# A helical minibinder against a bacterial DUF2853 protein

A histidine stands near the end of a helix in the target, a bacterial protein of the DUF2853 family, offering both a flat ring and hydrogen-bonding nitrogens. Around it lie nonpolar and charged side chains, the site for a 64-residue minibinder. All structures here are computed, and each mutation's effect is deduced from a model's assessment of the interface rather than measured.

Target sequence: MADWAADVKKYAPDADDTVIAGIVKHCGIALQSADSSLVSFSDPAELARVRESFLKKKLGLTEDDASLDAAISSVGAKLAGTSRRNRVTVYYLLADHFGKLSLFG

Starting binder: SAEDAEIARLERLLREYRRELAALRARPDADGDENARRIIFLEFQIEIIERLLEKHYARQAARQ

The two are predicted to dock like this:
Amino acid sequence: MADWAADVKKYAPDADDTVIAGIVKHCGIALQSADSSLVSFSDPAELARVRESFLKKKLGLTEDDASLDAAISSVGAKLAGTSRRNRVTVYYLLADHFGKLSLFG
Amino acid sequence: SAEDAEIARLERLLREYRRELAALRARPDADGDENARRIIFLEFQIEIIERLLEKHYARQAARQ
């Protein structure tokens, strides 16, 4: 298993390993390529995909786009100290933000 | 080439996932919890594979 959990725990020290493993499983093939294992916060199309595929479809959220985009921006601000924003960590922090971690554990 | 082999692998996986997704959507119990979770997973995997293939195809076109 890659160090996905170690990176999550830099931002969420009490993160449950079972929840992290569930997020890794959801990411699937995205983690087999260095490029797709990251989320680019400078790419509007990528952020729209995070909103539509992860927040709306996987997390089942029904908030309006502006509210969902604000949450994505808030997670991006937490990760601004690094150029490498792991998809697992982004998804963990978003699921935590909306109280949806139990979907993965 | 290594890129050609990776493209072929991704194209094969894409066909397999699309076939499975279509089969799940056609089932009478398609809205069951297990099936719904698998459908969401497959839709995401297909999205990722499409993006990876787009990048490969763009890289090949730029070489002409």

The binder's second helix supplies most contacts. Its Phe41 and Phe44 lie against target His26, while its Gln45 hydrogen-bonds to the backbone of target His26 and Ile29. Binder Leu10, Ile48 and Ile49 surround that isoleucine, and binder Glu43 forms a salt bridge with target Lys57.

Each candidate carries mutations in the binder and is compared with the template, the best design so far, initially the starting binder.

## Ile48 and Ile49 to methionine

With methionine in place of both Ile48 and Ile49, predicted affinity falls. Met49 still meets target Ile29, but Met48 keeps only target Ala30 of its two former partners. Flexible methionine may fit this nonpolar patch less snugly than branched isoleucine. The template stays.

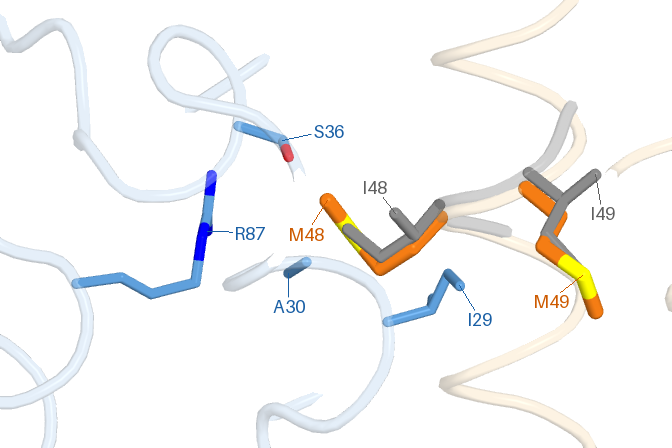
Methionines at 48 and 49 near target Ile29 and Ala30, with old side chains gray, new ones orange and target residues blue. Here and below, any dashes link polar atoms that lie close in one sampled model; only those that persist from model to model count as bonds in the text.

## Phe41 to asparagine

Asparagine in place of Phe41 greatly weakens predicted binding. The phenyl ring rested on target His26, and without it the model cannot place the binder confidently. A small amide probably offers too little surface to cover the histidine.

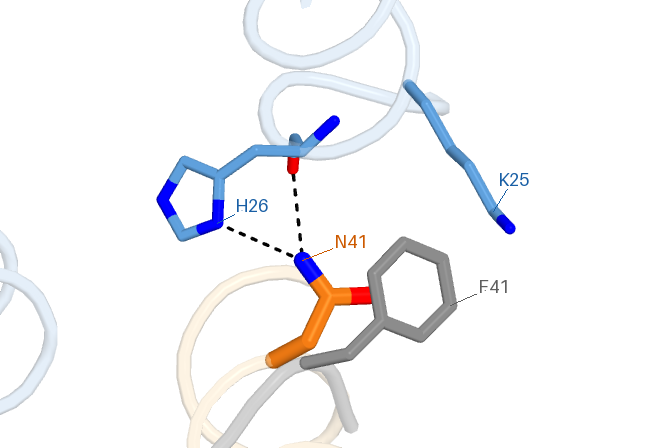
Asparagine in place of Phe41, with target Lys25 and His26.

## Arg51 to lysine, Leu52 to isoleucine

The computed outcome of lysine in place of Arg51 and isoleucine in place of Leu52 is a loss of binding. Lysine leaves a positive charge against target Arg49, and position 52 still only grazes target Ser33 and Ser36. Binder Gln45 even gains a hydrogen bond to the target's Cys27 backbone, so the contacts do not explain the decline.

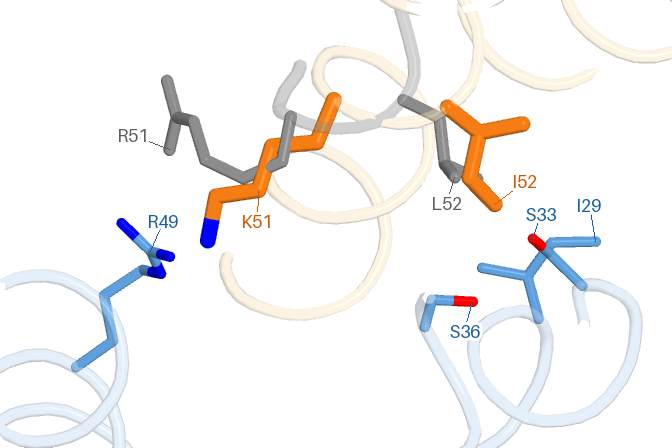
Lys51 and Ile52, with target Ser33, Ser36 and Arg49.

## Ile40 to leucine, Arg51 to histidine

Leucine in place of Ile40 with histidine in place of Arg51 is predicted to reduce affinity sharply. His51 hydrogen-bonds to target Arg49, and binder Phe44 gains contact with target Ser53. However, position 40 leaves target Lys58, and binder Glu43 loses its salt bridge to target Lys57. Losing hold of both lysines may outweigh the gains.

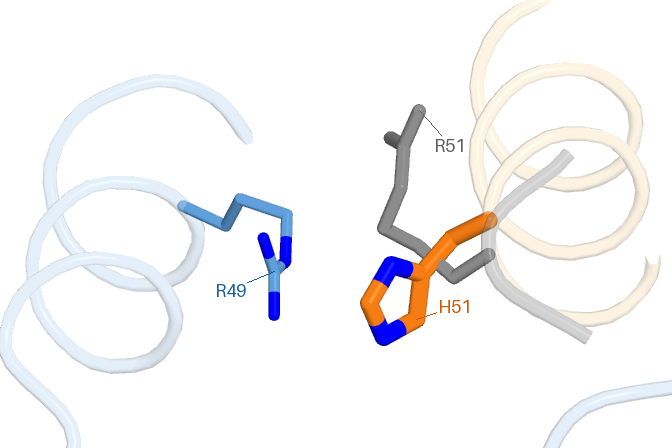
Histidine in place of Arg51, beside target Arg49.

## Arg51 to isoleucine, Lys55 to glutamate

With isoleucine in place of Arg51 and glutamate in place of Lys55, modelled affinity holds about steady. Ile51 touches target Arg49 without repelling it, but Glu55 brings a like charge near target Asp35, and these effects may cancel. Binder Gln45 gains a hydrogen bond to the target's Cys27 backbone, while binder Glu47 loses one to target Ser53. Neither mutation is kept.

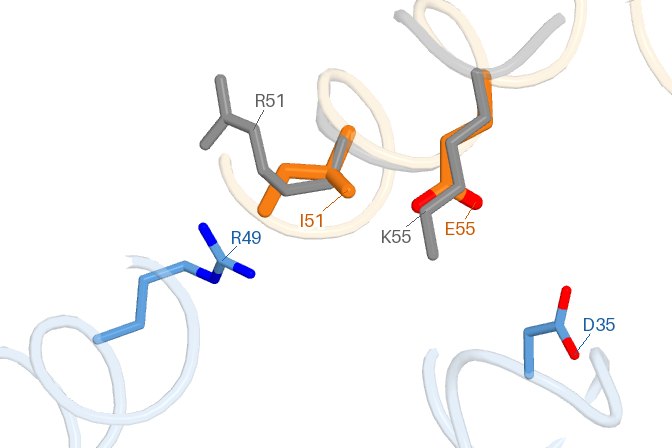
Ile51 and Glu55, with target Arg49 and Asp35.

## Gln45 to asparagine, Ile48 to valine

Asparagine in place of Gln45, together with valine in place of Ile48, weakens predicted binding considerably. Asn45 preserves the backbone hydrogen bonds and touches target Ile29, and Val48 still meets target Ile29 and Ala30. Yet binder Phe41 loses target His26. Shortening both side chains may subtly alter how the helix sits.

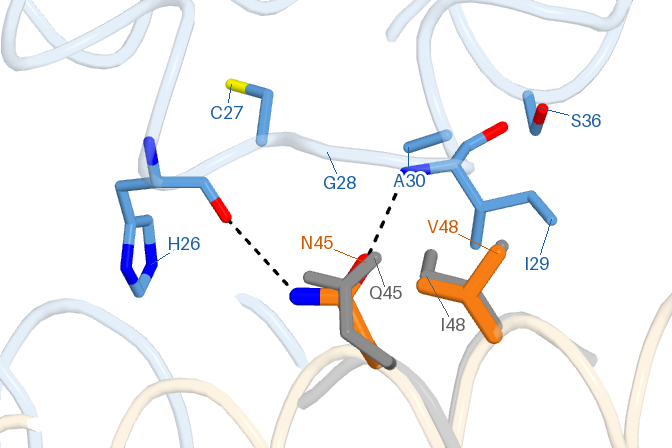
Asn45 and Val48, with target His26, Ile29 and Ala30.

## Phe41 to leucine

The predicted outcome of leucine in place of Phe41 is a large loss of binding. No reliable arrangement of the complex emerges. Since leucine is nonpolar and fares poorly just as asparagine does, target His26 seems to call for a broad, flat ring at this position.

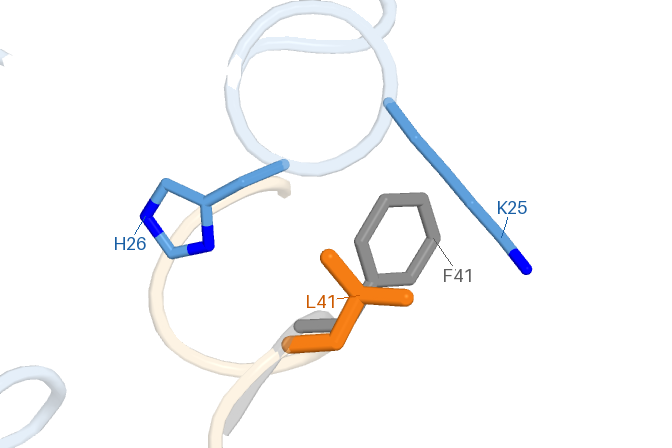
Leucine in place of Phe41, with target Lys25 and His26.

## Gln45 to isoleucine, Glu47 to serine

Isoleucine in place of Gln45 with serine in place of Glu47 is expected to reduce affinity greatly. The binder's placement becomes uncertain. Isoleucine's side chain cannot hydrogen-bond to the target backbone, and serine may be too short to reach glutamate's partners, target Arg49 and Ser53.

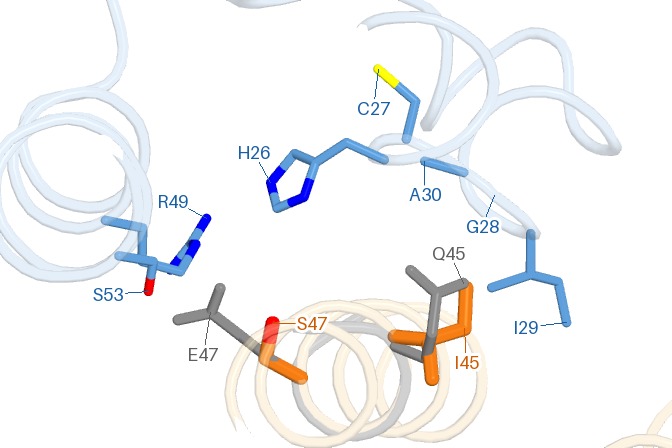
Ile45 and Ser47 laid onto the template's pose, with target His26, Ile29, Arg49 and Ser53.

## Phe41 to asparagine, Ile48 to tyrosine, Lys55 to arginine

With asparagine in place of Phe41, tyrosine in place of Ile48 and arginine in place of Lys55, predicted affinity falls steeply. The model finds no convincing binding mode. Asn41 has that effect alone, so little can be learned about a bulky ring near target Ile29 and Ala30, or arginine near target Asp35.

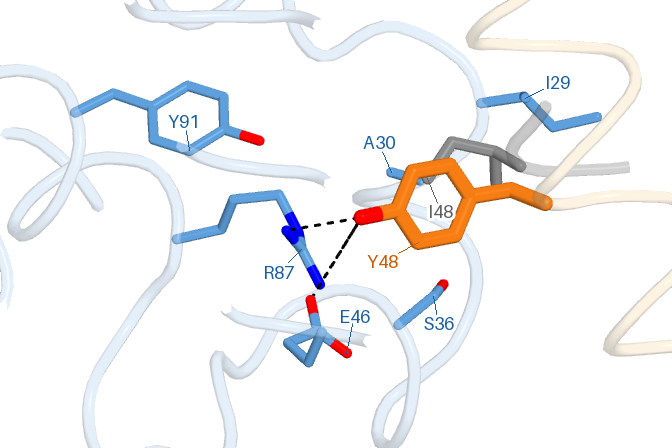
Tyrosine in place of Ile48, with target Ile29, Ala30, Arg87 and Tyr91.

## Leu10 to valine, Glu47 to aspartate

Valine in place of Leu10, paired with aspartate in place of Glu47, weakens computed binding. Val10 no longer reliably reaches target Ile29. Asp47 merely brushes target Arg49 and lacks the hydrogen bond to target Ser53. Each residue keeps its chemical character while losing a carbon, which suggests that reach matters.

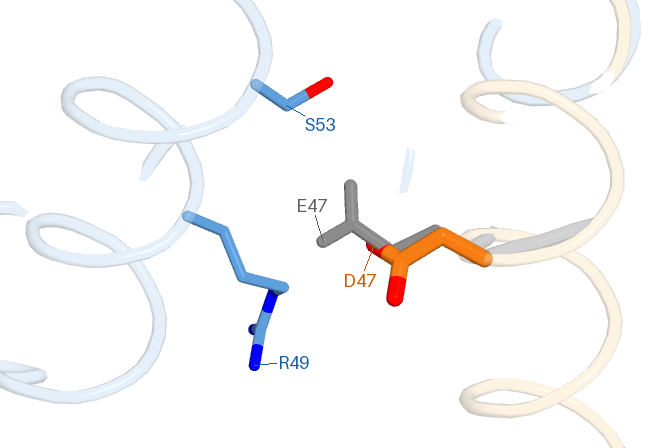
Aspartate in place of Glu47, with target Arg49 and Ser53.

## Gln45 to leucine, Arg51 to glutamate

The modelled outcome of leucine in place of Gln45 and glutamate in place of Arg51 is a severe loss of binding. Glutamate could in principle attract target Arg49, but the complex cannot be modelled with confidence. One plausible cause is that leucine removes the amide that bonded to the target backbone.

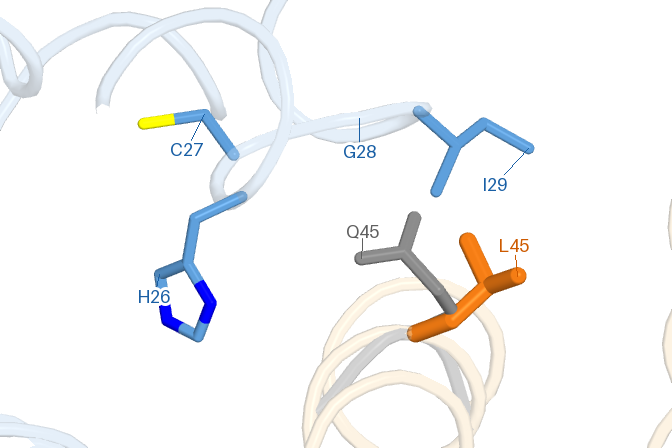
Leu45 laid onto the template's pose, with target His26, Cys27, Gly28 and Ile29.

## Leu13 to valine, Gln45 to arginine, Glu47 to alanine

Valine in place of Leu13, arginine in place of Gln45 and alanine in place of Glu47 are together predicted to reduce affinity markedly. No dependable pose results. Leu13 only skimmed target Ile29, so the likelier causes are arginine's different size and bonding geometry at the target backbone, or alanine's inability to hydrogen-bond to target Ser53.

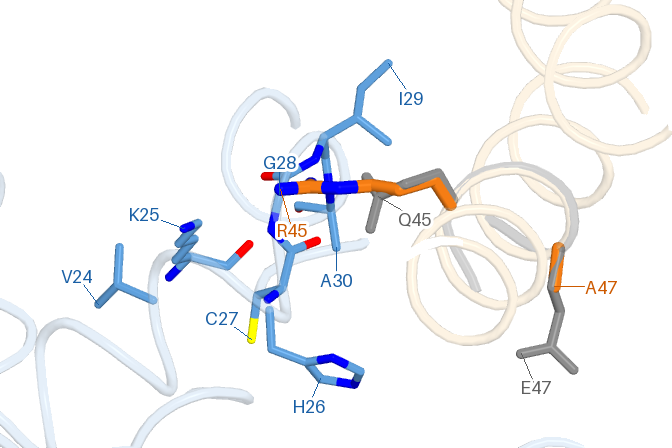
Arg45 and Ala47 laid onto the template's pose, with target His26, Ile29 and Ala30.

## Glu47 to glutamine

With glutamine in place of Glu47, predicted affinity rises. Like glutamate, it lies against target Arg49 and hydrogen-bonds to target Ser53, so the contacts alone do not explain the gain. Glutamate formed no salt bridge here, and a neutral amide of equal reach may be cheaper to withdraw from water. This candidate becomes the template.

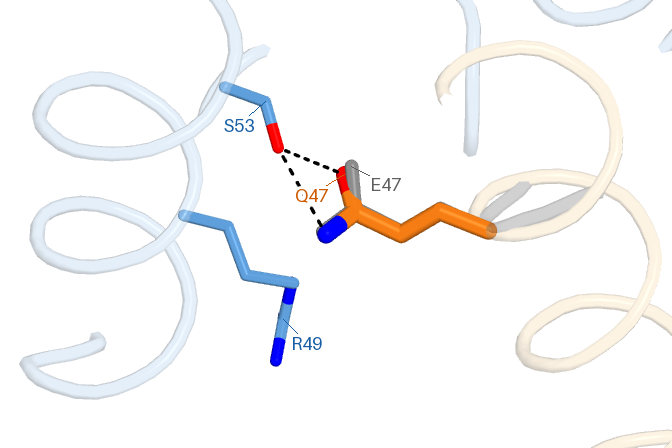
Glutamine in place of Glu47, with target Arg49 and Ser53.

## Phe41 to tryptophan, Arg51 to isoleucine

Tryptophan in place of Phe41, combined with isoleucine in place of Arg51, strengthens predicted binding. Trp41 keeps a ring against target His26 and adds hydrogen bonding to the backbone of target Lys25 and His26, something phenylalanine's side chain cannot do. Ile51 retains contact with target Arg49 without the like charge, and binder Gln45 now also presses against target Ile29. Either mutation or both may be responsible, and both join the template.

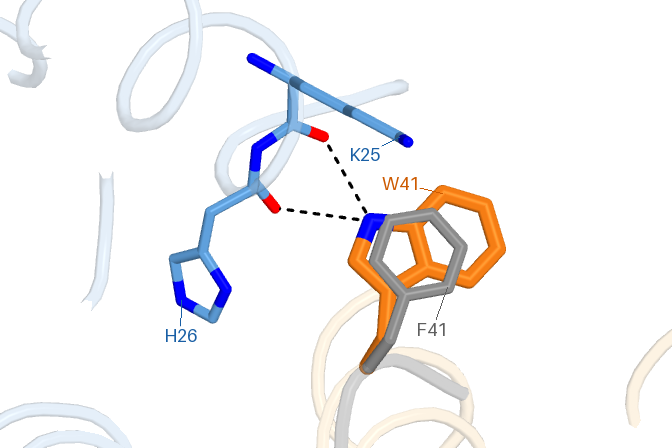
Tryptophan in place of Phe41, with target Lys25 and His26.

## Phe44 to threonine, Ile49 to tyrosine

The predicted outcome of threonine in place of Phe44 and tyrosine in place of Ile49 is a major loss of binding. The model no longer settles on a complex. Threonine probably cannot span target His26, Cys27 and Tyr91 as the ring did, and tyrosine may be too bulky beside target Ile29.

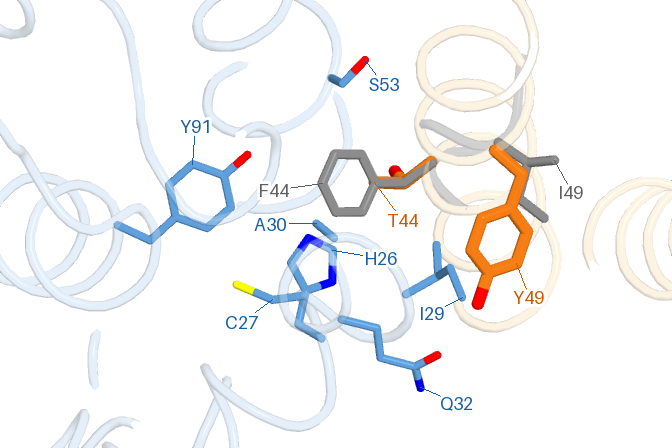
Thr44 and Tyr49 laid onto the template's pose, with target His26, Cys27, Ile29 and Tyr91.

## Phe44 to alanine

Alanine in place of Phe44 is predicted to reduce affinity. Contacts with target His26, Cys27 and Tyr91 give way to a faint touch on target Ser53, and binder Gln47 loses its hydrogen bond to that serine. The phenyl ring apparently fills space and steadies nearby contacts.

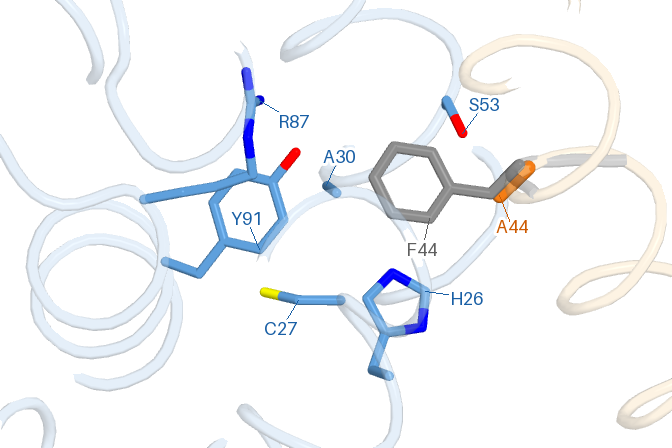
Alanine in place of Phe44, with target His26, Cys27, Ser53 and Tyr91.

## Phe44 to histidine, Ile51 to glutamate

With histidine in place of Phe44 and glutamate in place of Ile51, computed affinity drops sharply. His44 hydrogen-bonds to target His26 but loses target Cys27 and Tyr91, while Glu51 scarcely reaches target Arg49. The binder shifts: its Leu10 leaves target Ile29, its Ile40 leaves target Lys58, and its Lys55 nears the like charge of target Arg49. Binder Trp41 gains contact with target Lys25 but loses its bond to the His26 backbone. The new polar contacts seem poor compensation for the lost packing.

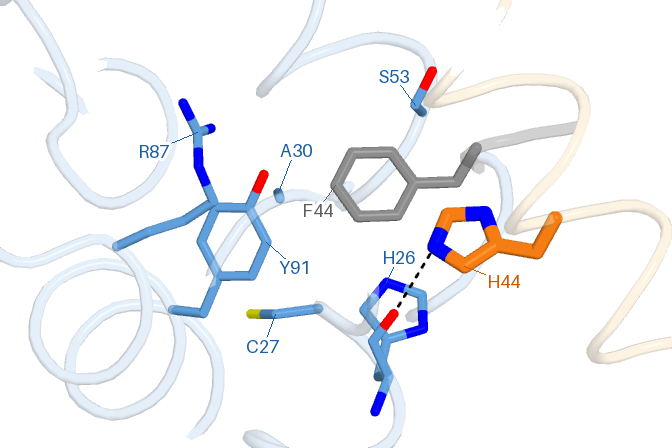
Histidine in place of Phe44, with target His26, Cys27 and Tyr91.

## Glu43 to tyrosine, Gln45 to asparagine, Lys55 to glutamate

Tyrosine in place of Glu43, asparagine in place of Gln45 and glutamate in place of Lys55 together weaken predicted binding drastically. The docking becomes unreliable. In the template, Glu43 and Lys55 form salt bridges with target Lys57 and Asp35, respectively. This candidate removes both charge pairs and shortens the backbone-binding amide, and any of these changes could contribute.

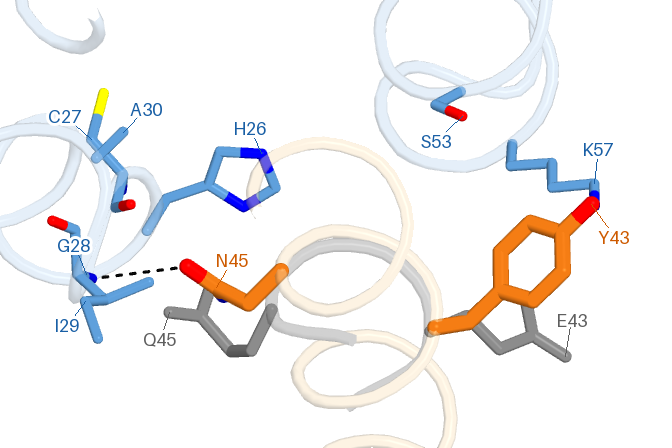
Tyr43 and Asn45, with target Lys57, His26 and Ile29.

## Leu13 to isoleucine, Asp33 to proline, Leu52 to glutamine

The computed outcome of isoleucine in place of Leu13, proline in place of Asp33 and glutamine in place of Leu52 is a gain in binding. Ile13 rests against target Ile29, which leucine only skimmed. Where Leu52 simply touched target Ser33, Gln52 hydrogen-bonds to it and contacts target Ser36, a sensible match for a polar patch. Binder position 33 has no lasting target contact before or after. The credit cannot be divided, and all three mutations are kept.

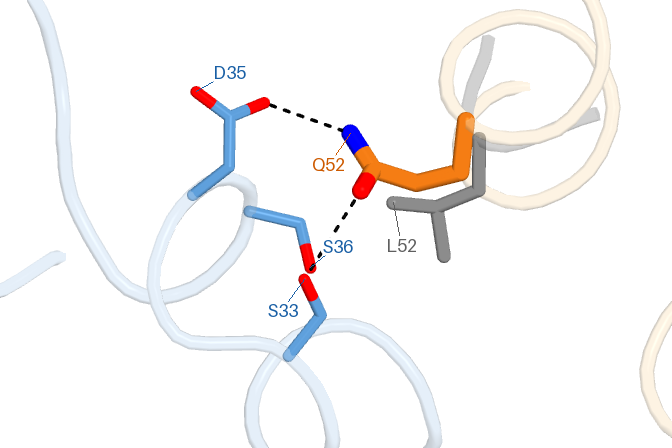
Glutamine in place of Leu52, with target Ser33, Asp35 and Ser36.

## What the target asks of a binder

This last candidate is the best overall, with a confidently modelled interface and much stronger predicted binding than the starting design.

Final binder: SAEDAEIARLERILREYRRELAALRARPDADGPENARRIIWLEFQIQIIEIQLEKHYARQAARQ

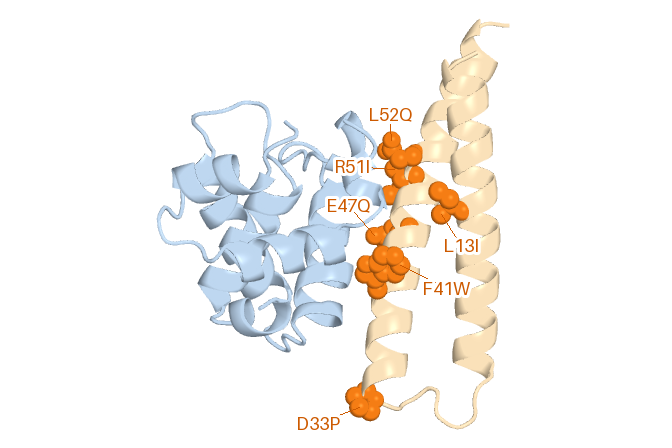
The final complex, with the target pale blue, the binder pale orange and side chains that differ from the start as orange spheres.

The predictions favor two aromatic rings around target His26: tryptophan at binder position 41, which also bonds to the backbone, and phenylalanine at 44, which extends to target Cys27 and Tyr91. They favor glutamine at binder position 45 for the backbone of target His26 and Ile29, although it is never mutated alone, and isoleucines at 13, 48 and 49 around the Ile29 side chain.

Beside target Arg49, the favored binder residues are neutral: Gln47, which also reaches target Ser53, and Ile51. At the margins, the best design pairs its Gln52 with target Ser33, its Arg9 with target Gln32, its Ile40 and Glu43 with target Lys57, and its Lys55 with target Asp35.

The predictions argue most clearly against removing the ring at binder position 41 or 44. More tentatively, they discourage replacing Gln45, shortening the side chain at 47 or giving up the salt bridges.